The target was an SCP2 domain-containing protein from unclassified Oceanospirillaceae.

Target sequence: MLDLEDLFQQMQQRFNAQAAENIEAVFQYNLSDQQAFSCEIKDASCSFKSGVHAAPDIVLTLSSDLIVEIIAGQADAMPAFMEGSIVAEGDLTLAPALASLFANANE

Starting nanobody (VHH) sequence, numbered sequentially: EVQLQASGGGLVQPGGSLRLSCAASGITIDFYRMSWYRQAPGKQREVVATIFSSGTTYYQDSVEGRFTISRDMAKNTVYLQMNSLKPEDTAVYFCNARRDAYGREDYWGQGTQVTVSS

Folding the sequences together gives this model.
């Protein structure tokens, strides 16, 4: 159902390089119904790879439908996190940064 | 002062086993993401395995099923059990402790050499 290459392109388009300054981190996205992927942030850039990274800094678990809705602006991450639709583990200081990292041009 | 002391490397034949240890002082490993990295001559350093503060583990694809990361919180020590070793596992192995993505608490140990050769 979800095309990861298309998802990566959409997330890349929303990436805010200024918000990524001084962040060096791997975000692991575990999709409950599909293959996982990771996003490595380094040098104010992000790069995406399918699968599970061996050294994630924060791990996010959510459905593929939810991540598509969030990227499309049809759902908010904070309410989803509060109700348990997104589960986070690891360096939770990165959770507030997510909104600024992938909100370029629309927010 | 934070110190991570890696040991347990050596020369081993293909198919053999080694157990690496990383004894920490100056931090309590329970609160850190602990990882093993390796660097072969002429190559970039790469992550091998990670254990989160929760106990959840992650592995590079090439070592999954052969290597096991673990910890003993009473001894403040992280281990890497390496089984079914292959020549391509030859590298200097480093342990790492990290708590935040801004790099403010990112500690590295000295390396220990692992050589897999017949």
């Amino acid at each position: 159902m979800l095309d990861l290459e298309d998802l990566f392109q959409q997330m890349q388009q929303r990436f805010n390089a200024q918000a990524a300054e001084n962040i060096e981190a791997v975000f692991q996205y575990n999709l409950s119904d599909q293959q996982a992927f990771s996003c490595e942030i380094k040098d104010a850039s992000c790069s995406f790879k399918s699968g599970v990274h061996a050294a994630p800094d924060i791990v996010l678990t959510l459905s593929s439908d939810l991540i598509v809705e969030i990227i499309a602006g049809q759902a908010d991450a904070m309410p989803a996190f509060m109700e348990g639709s997104i589960v986070a583990e690891g360096d939770l200081t990165l959770a507030p940064a997510l909104a600024s990292l992938f909100a370029n041009a629309n927010e | 002062e934070v110190q991570l002391q890696a040991s347990g490397g050596g020369l081993v034949q293909p198919g053999g086993s080694l157990r690496l240890s990383c004894a920490a002082s100056g931090i309590t490993i329970d609160f850190y993401r602990m990882s093993w990295y390796r660097q072969a001559p002429g190559k970039q350093r790469e992550v091998v395995a990670t254990i989160f503060s929760s106990g959840t583990t992650y592995y590079q694809d090439s070592v999954e099923g052969r290597f096991t990361i673990s910890r003993d919180m009473a001894k403040n020590t992280v281990y890497l059990q390496m089984n079914s070793l292959k020549p391509e596992d030859t590298a200097v192995y480093f342990c790492n402790a990290r708590r935040d993505a801004y790099g403010r608490e990112d500690y590295w140990g000295q390396g220990t050499q692992v050589t897999v050769s017949s």

All structures and binding outcomes described here were computed rather than measured.

## Variant 1: Y58L

With Y58L in place, predicted binding was weaker than for the starting sequence, which remained the parent. Binder Y58, in CDR2, had rested against target V52, A54, P56 and V59. The leucine variant could not be placed reliably on the target, but the loss suggested that this largely nonpolar patch needs a broad aromatic ring to cover it.

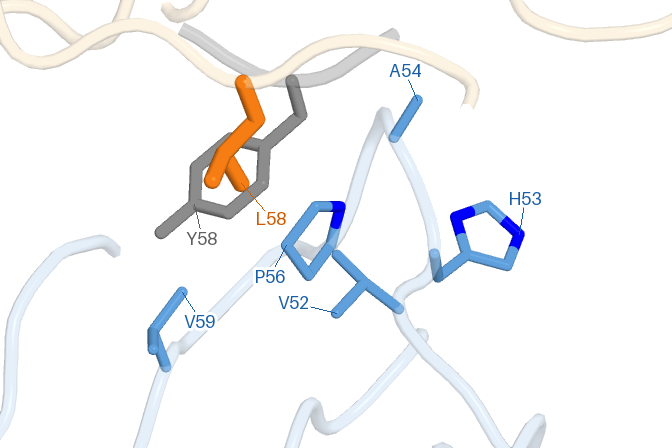
Y58L, with the old side chain in gray, the new one in orange and target V52, H53, A54, P56 and V59 in blue. The close-ups each come from a single predicted structure, whose polar contacts are dashed; the text counts only contacts that most of the models share.

## Variant 2: D100V

The modelled interface after D100V was plausibly as stable as before, and the edit was not kept. In CDR3, aspartate had only grazed target D91. Valine lay against target D57 and L94 and formed a backbone hydrogen bond to D91, yet these added contacts brought no evident advantage.

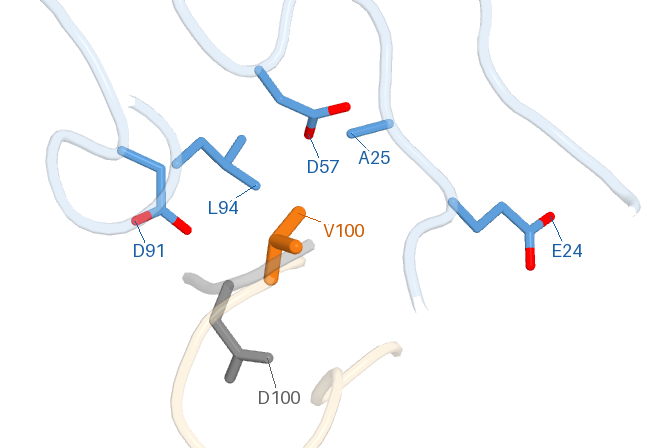
D100V with target E24, A25, D57, D91 and L94.

## Variant 3: S54T

If tested, S54T would be expected to come out level with the parent sequence, so serine stayed. Either residue at this CDR2 position hydrogen-bonded to target E89. The shared hydroxyl probably did the work, with threonine's extra methyl group adding little.

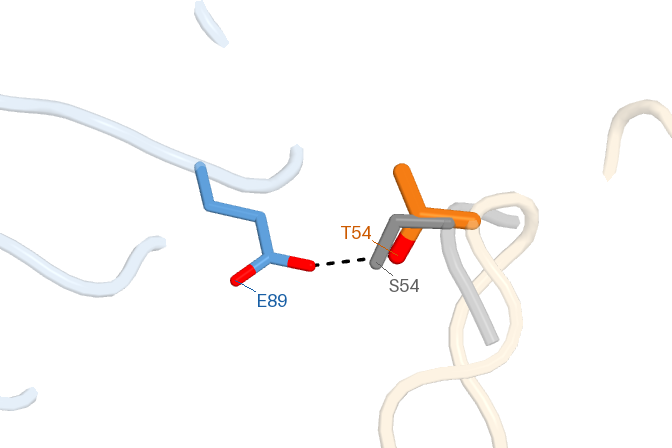
S54T with target E89.

## Variant 4: R33Y

With R33Y, computed binding was far weaker than for the parent sequence, and the edit was dropped. Binder R33, in CDR1, had formed a salt bridge with target D57 and a hydrogen bond to the backbone of target A55. No dependable binding geometry emerged with tyrosine, which can donate a hydrogen bond but has no positive charge to pair with aspartate.

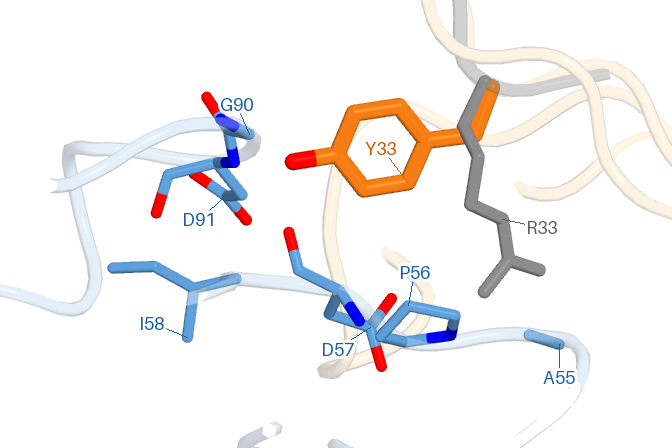
R33Y laid onto the earlier design's pose, with target A55, P56, D57, I58, G90 and D91.

## Variant 5: I29F

After I29F, the predicted interface was plausibly more stable, and this variant became the parent sequence. Neither residue at this CDR1 position touched the target consistently, so the contacts did not explain the gain. The larger ring may have helped to support the loop.

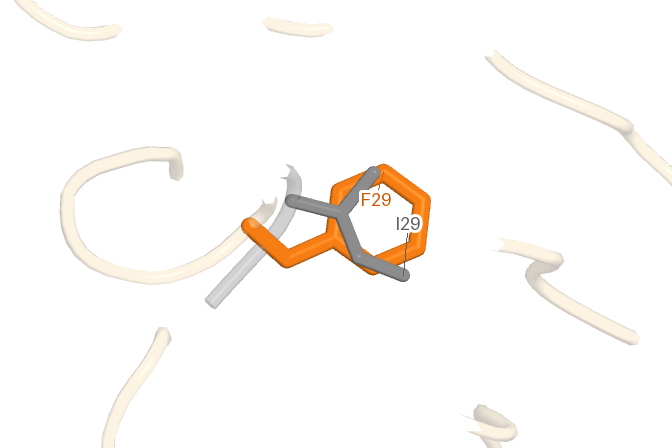
I29F, with no target residue near enough to be drawn.

## Variant 6: R33H

R33H was predicted to fall far behind the parent sequence and was discarded. Arginine had leaned on target A55, hydrogen-bonded to its backbone and paired with target D57, whereas the histidine variant's placement was uncertain. Being shorter and mostly uncharged at neutral pH, histidine probably could not reproduce those interactions.

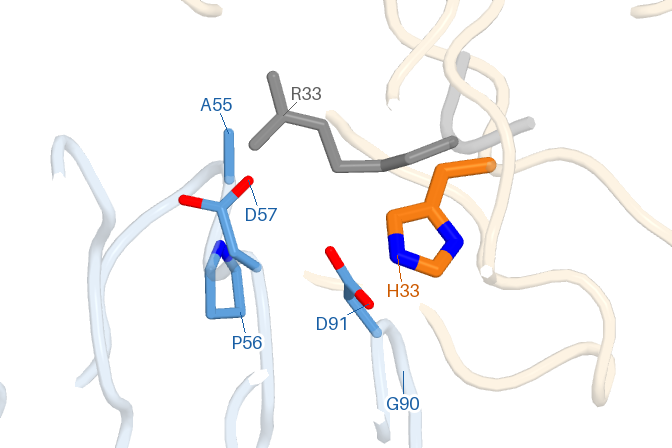
R33H with target A55, P56, D57, G90 and D91.

## Variant 7: D100G

With D100G in place, modelled binding was weaker than for the parent sequence, so aspartate stayed. Binder D100 had sat near the similarly negative target D91, which glycine only brushed. Removing the like charge was therefore not enough. Any relief may have been outweighed by the missing side chain or a more flexible CDR3.

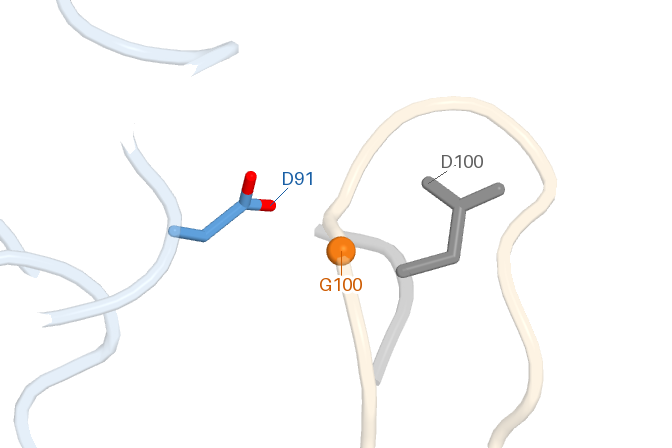
D100G with target D91.

## Variant 8: R33S

The computed interface after R33S was plausibly far less stable, and the edit was rejected. The variant had no reliable bound arrangement. Although polar, serine was presumably too short to replace arginine's hydrogen bond to the backbone of target A55, and it offered no charge to target D57.

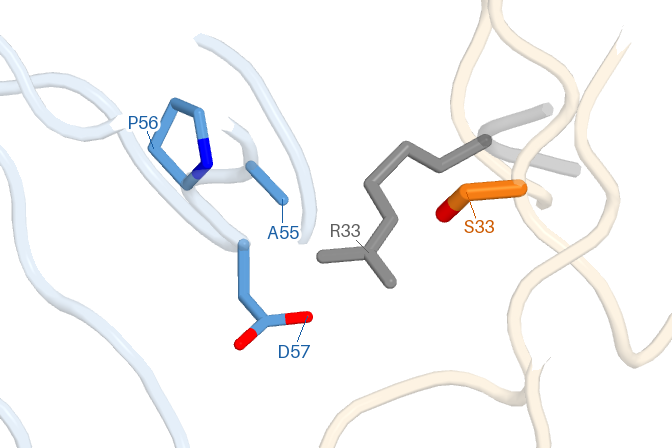
R33S with target A55, P56 and D57.

## Variant 9: T56K

T56K was expected to trail the parent sequence and was not retained. In the parent's CDR2, threonine had made only marginal contact with target E89. Lysine lay against that glutamate without forming a salt bridge, so the cost of confining a long, charged side chain may have gone unrepaid.

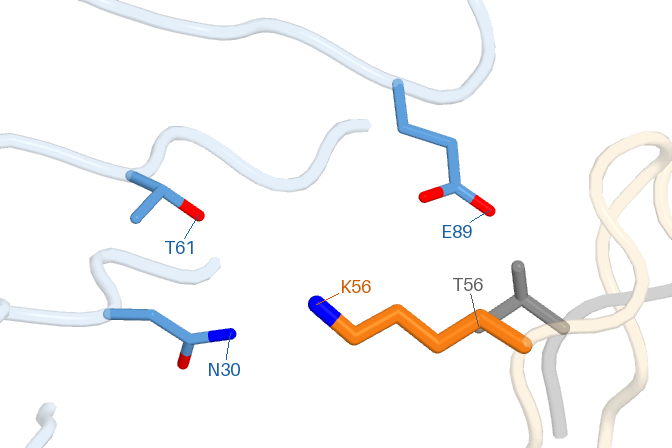
T56K with target N30, T61 and E89.

## Variant 10: R33T

With R33T, predicted binding was far weaker than for the parent sequence, and arginine was kept. The complex was too uncertain for new contacts to be assigned. Like serine, threonine probably lacked the reach and charge that had engaged target A55 and D57.

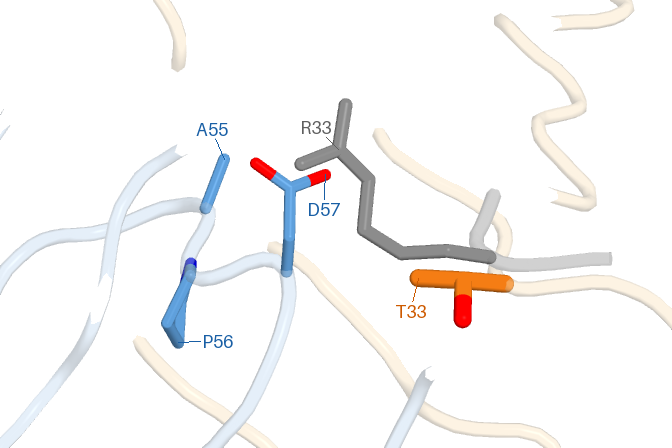
R33T with target A55, P56 and D57.

## Variant 11: F52L

The modelled interface after F52L was plausibly more stable, and the edit joined I29F in the parent sequence. In CDR2, phenylalanine had contacted target P56, E89 and G90, while leucine touched only E89. The reduced contact did not itself explain the gain, although a smaller, more adaptable side chain may have let neighbouring residues settle better.

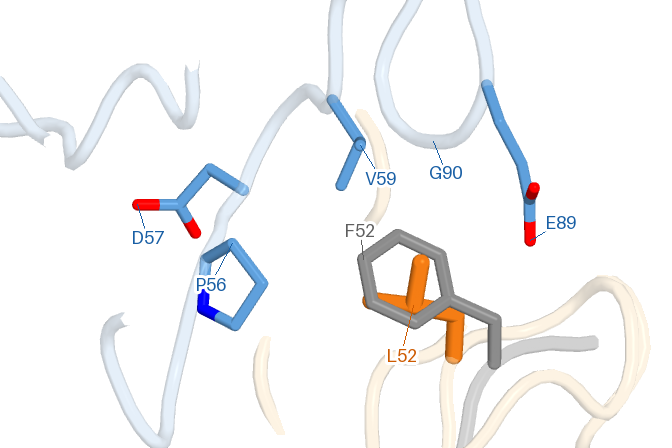
F52L with target P56, D57, V59, E89 and G90.

## Variant 12: R33L

In a test, R33L would be expected to finish far behind the parent sequence, and it was set aside. Leucine rested against target D57 but lost the salt bridge and the hydrogen bond to the backbone of target A55. Binder R98 picked up a hydrogen bond to that backbone without rescuing the variant, which pointed to the importance of charge pairing at position 33.

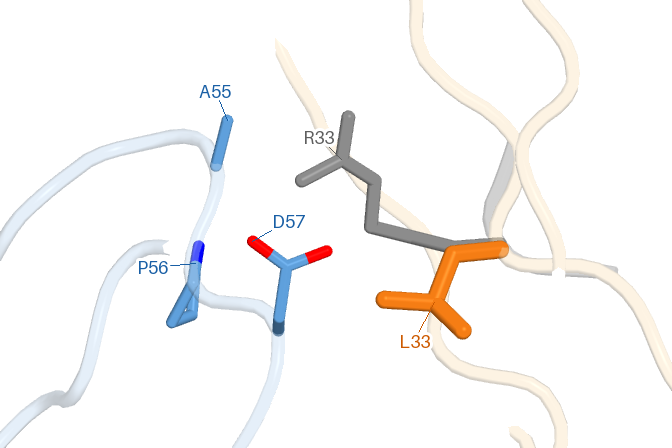
R33L with target A55, P56 and D57.

## Variant 13: R104V

With R104V in place, computed binding was about the same as for the parent sequence, which was left unchanged. Neither residue at this CDR3 position made a lasting target contact. The like-charge approach of binder D100 to target D91 disappeared, but without a net benefit.

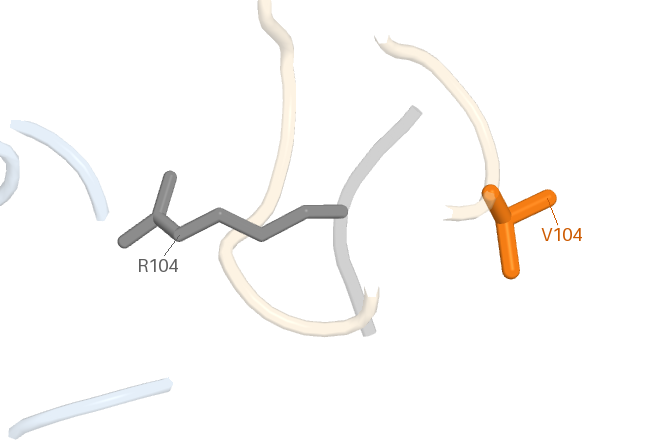
R104V, with the old binder laid onto the new pose and no target residue near enough to be drawn.

## Variant 14: D100I

After D100I, the predicted interface was plausibly more stable, and the edit was carried forward with I29F/F52L. Isoleucine kept the packing against target D91 without aspartate's like charge. Binder A101 also gained contact with target T93, while binder R104 hydrogen-bonded to T93 and lay against target L94.

A bulky, uncharged residue may thus have relieved repulsion while supporting CDR3 in a way that glycine could not. The smaller valine had brought no gain, but in an earlier parent, so size and sequence context could not be separated.

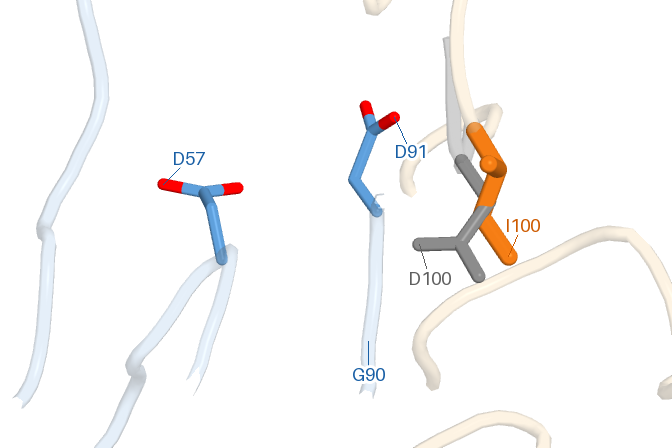
D100I with target D57, G90 and D91.

## Variant 15: T50N

T50N was predicted to come out far behind the parent sequence and was dropped. In CDR2, threonine had hydrogen-bonded to the backbone of target A54 and touched target A55. Asparagine still touched A55 but bonded to the backbone of target P56 instead. Binder R98 lost its hydrogen bond to the backbone of target E24, and binder R104 lost contact with target T93 and L94, suggesting that the switch disturbed the seating of CDR3.

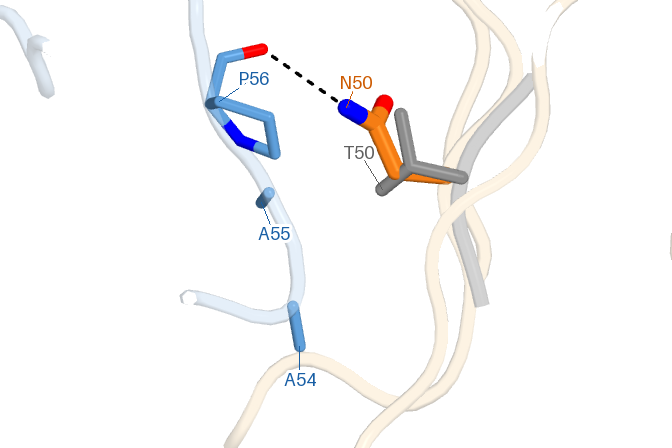
T50N with target A54, A55 and P56.

## Variant 16: I100Y

With I100Y, modelled binding roughly matched that of the parent sequence, so isoleucine stayed. Tyrosine extended the packing from target D91 to G90, while binder R98 lost its hydrogen bond to the backbone of target E24. These changes may have offset each other.

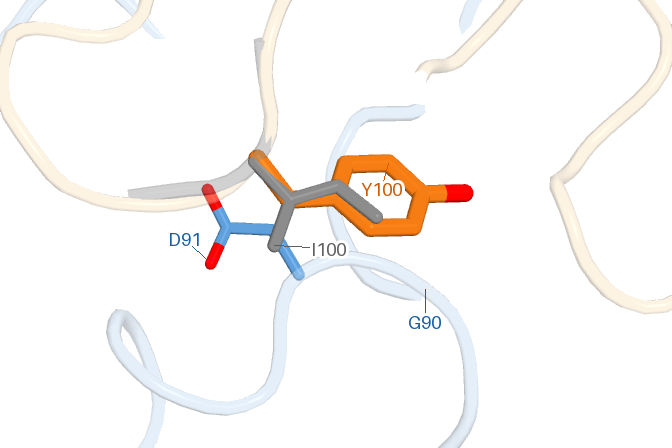
I100Y with target G90 and D91.

## Final design

The best design overall was I29F/F52L/D100I. It was predicted to bind far better than the starting nanobody, and its interface was modelled with confidence.

Final sequence: EVQLQASGGGLVQPGGSLRLSCAASGITFDFYRMSWYRQAPGKQREVVATILSSGTTYYQDSVEGRFTISRDMAKNTVYLQMNSLKPEDTAVYFCNARRIAYGREDYWGQGTQVTVSS

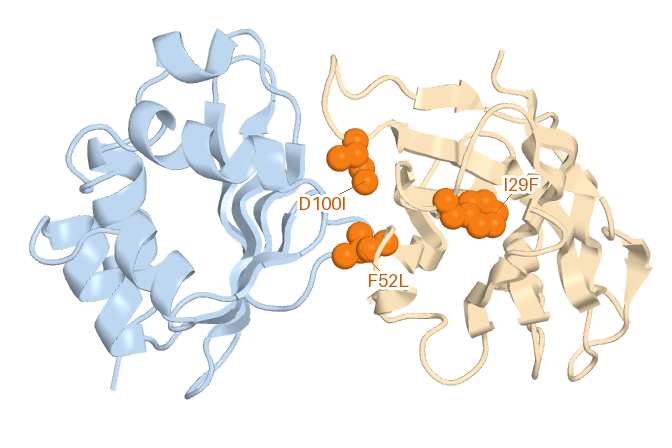
The whole final complex, with the target in pale blue, the binder in pale orange and the I29F/F52L/D100I side chains as orange spheres.

## What the predictions favored

The predictions favored a binder that met the target's acidic residues and exposed loop backbone with well-placed positive charges and hydrogen bonds. The clearest needs were arginine at binder position 33, facing target A55 and D57, and threonine at 50, facing the backbone of target A54. Tyrosine was preferred at 58, over the nonpolar patch around target P56, and small hydroxyl side chains at 54 and 56 suited target E89. Leucine was favored at 52, phenylalanine at 29 outside the interface, and a large uncharged residue at 100 beside target D91.

In the final model, binder V47 lay against target A54 and A55, binder R98 engaged target E24 and D57, and binder A101 engaged target D91 and T93, although none of these was varied. Binder R104 formed a salt bridge with target D91, so its earlier tolerance of valine may no longer apply.

The predictions argued most strongly against replacing binder R33 or placing asparagine at 50, and also disfavored leucine at 58, lysine at 56 and glycine at 100.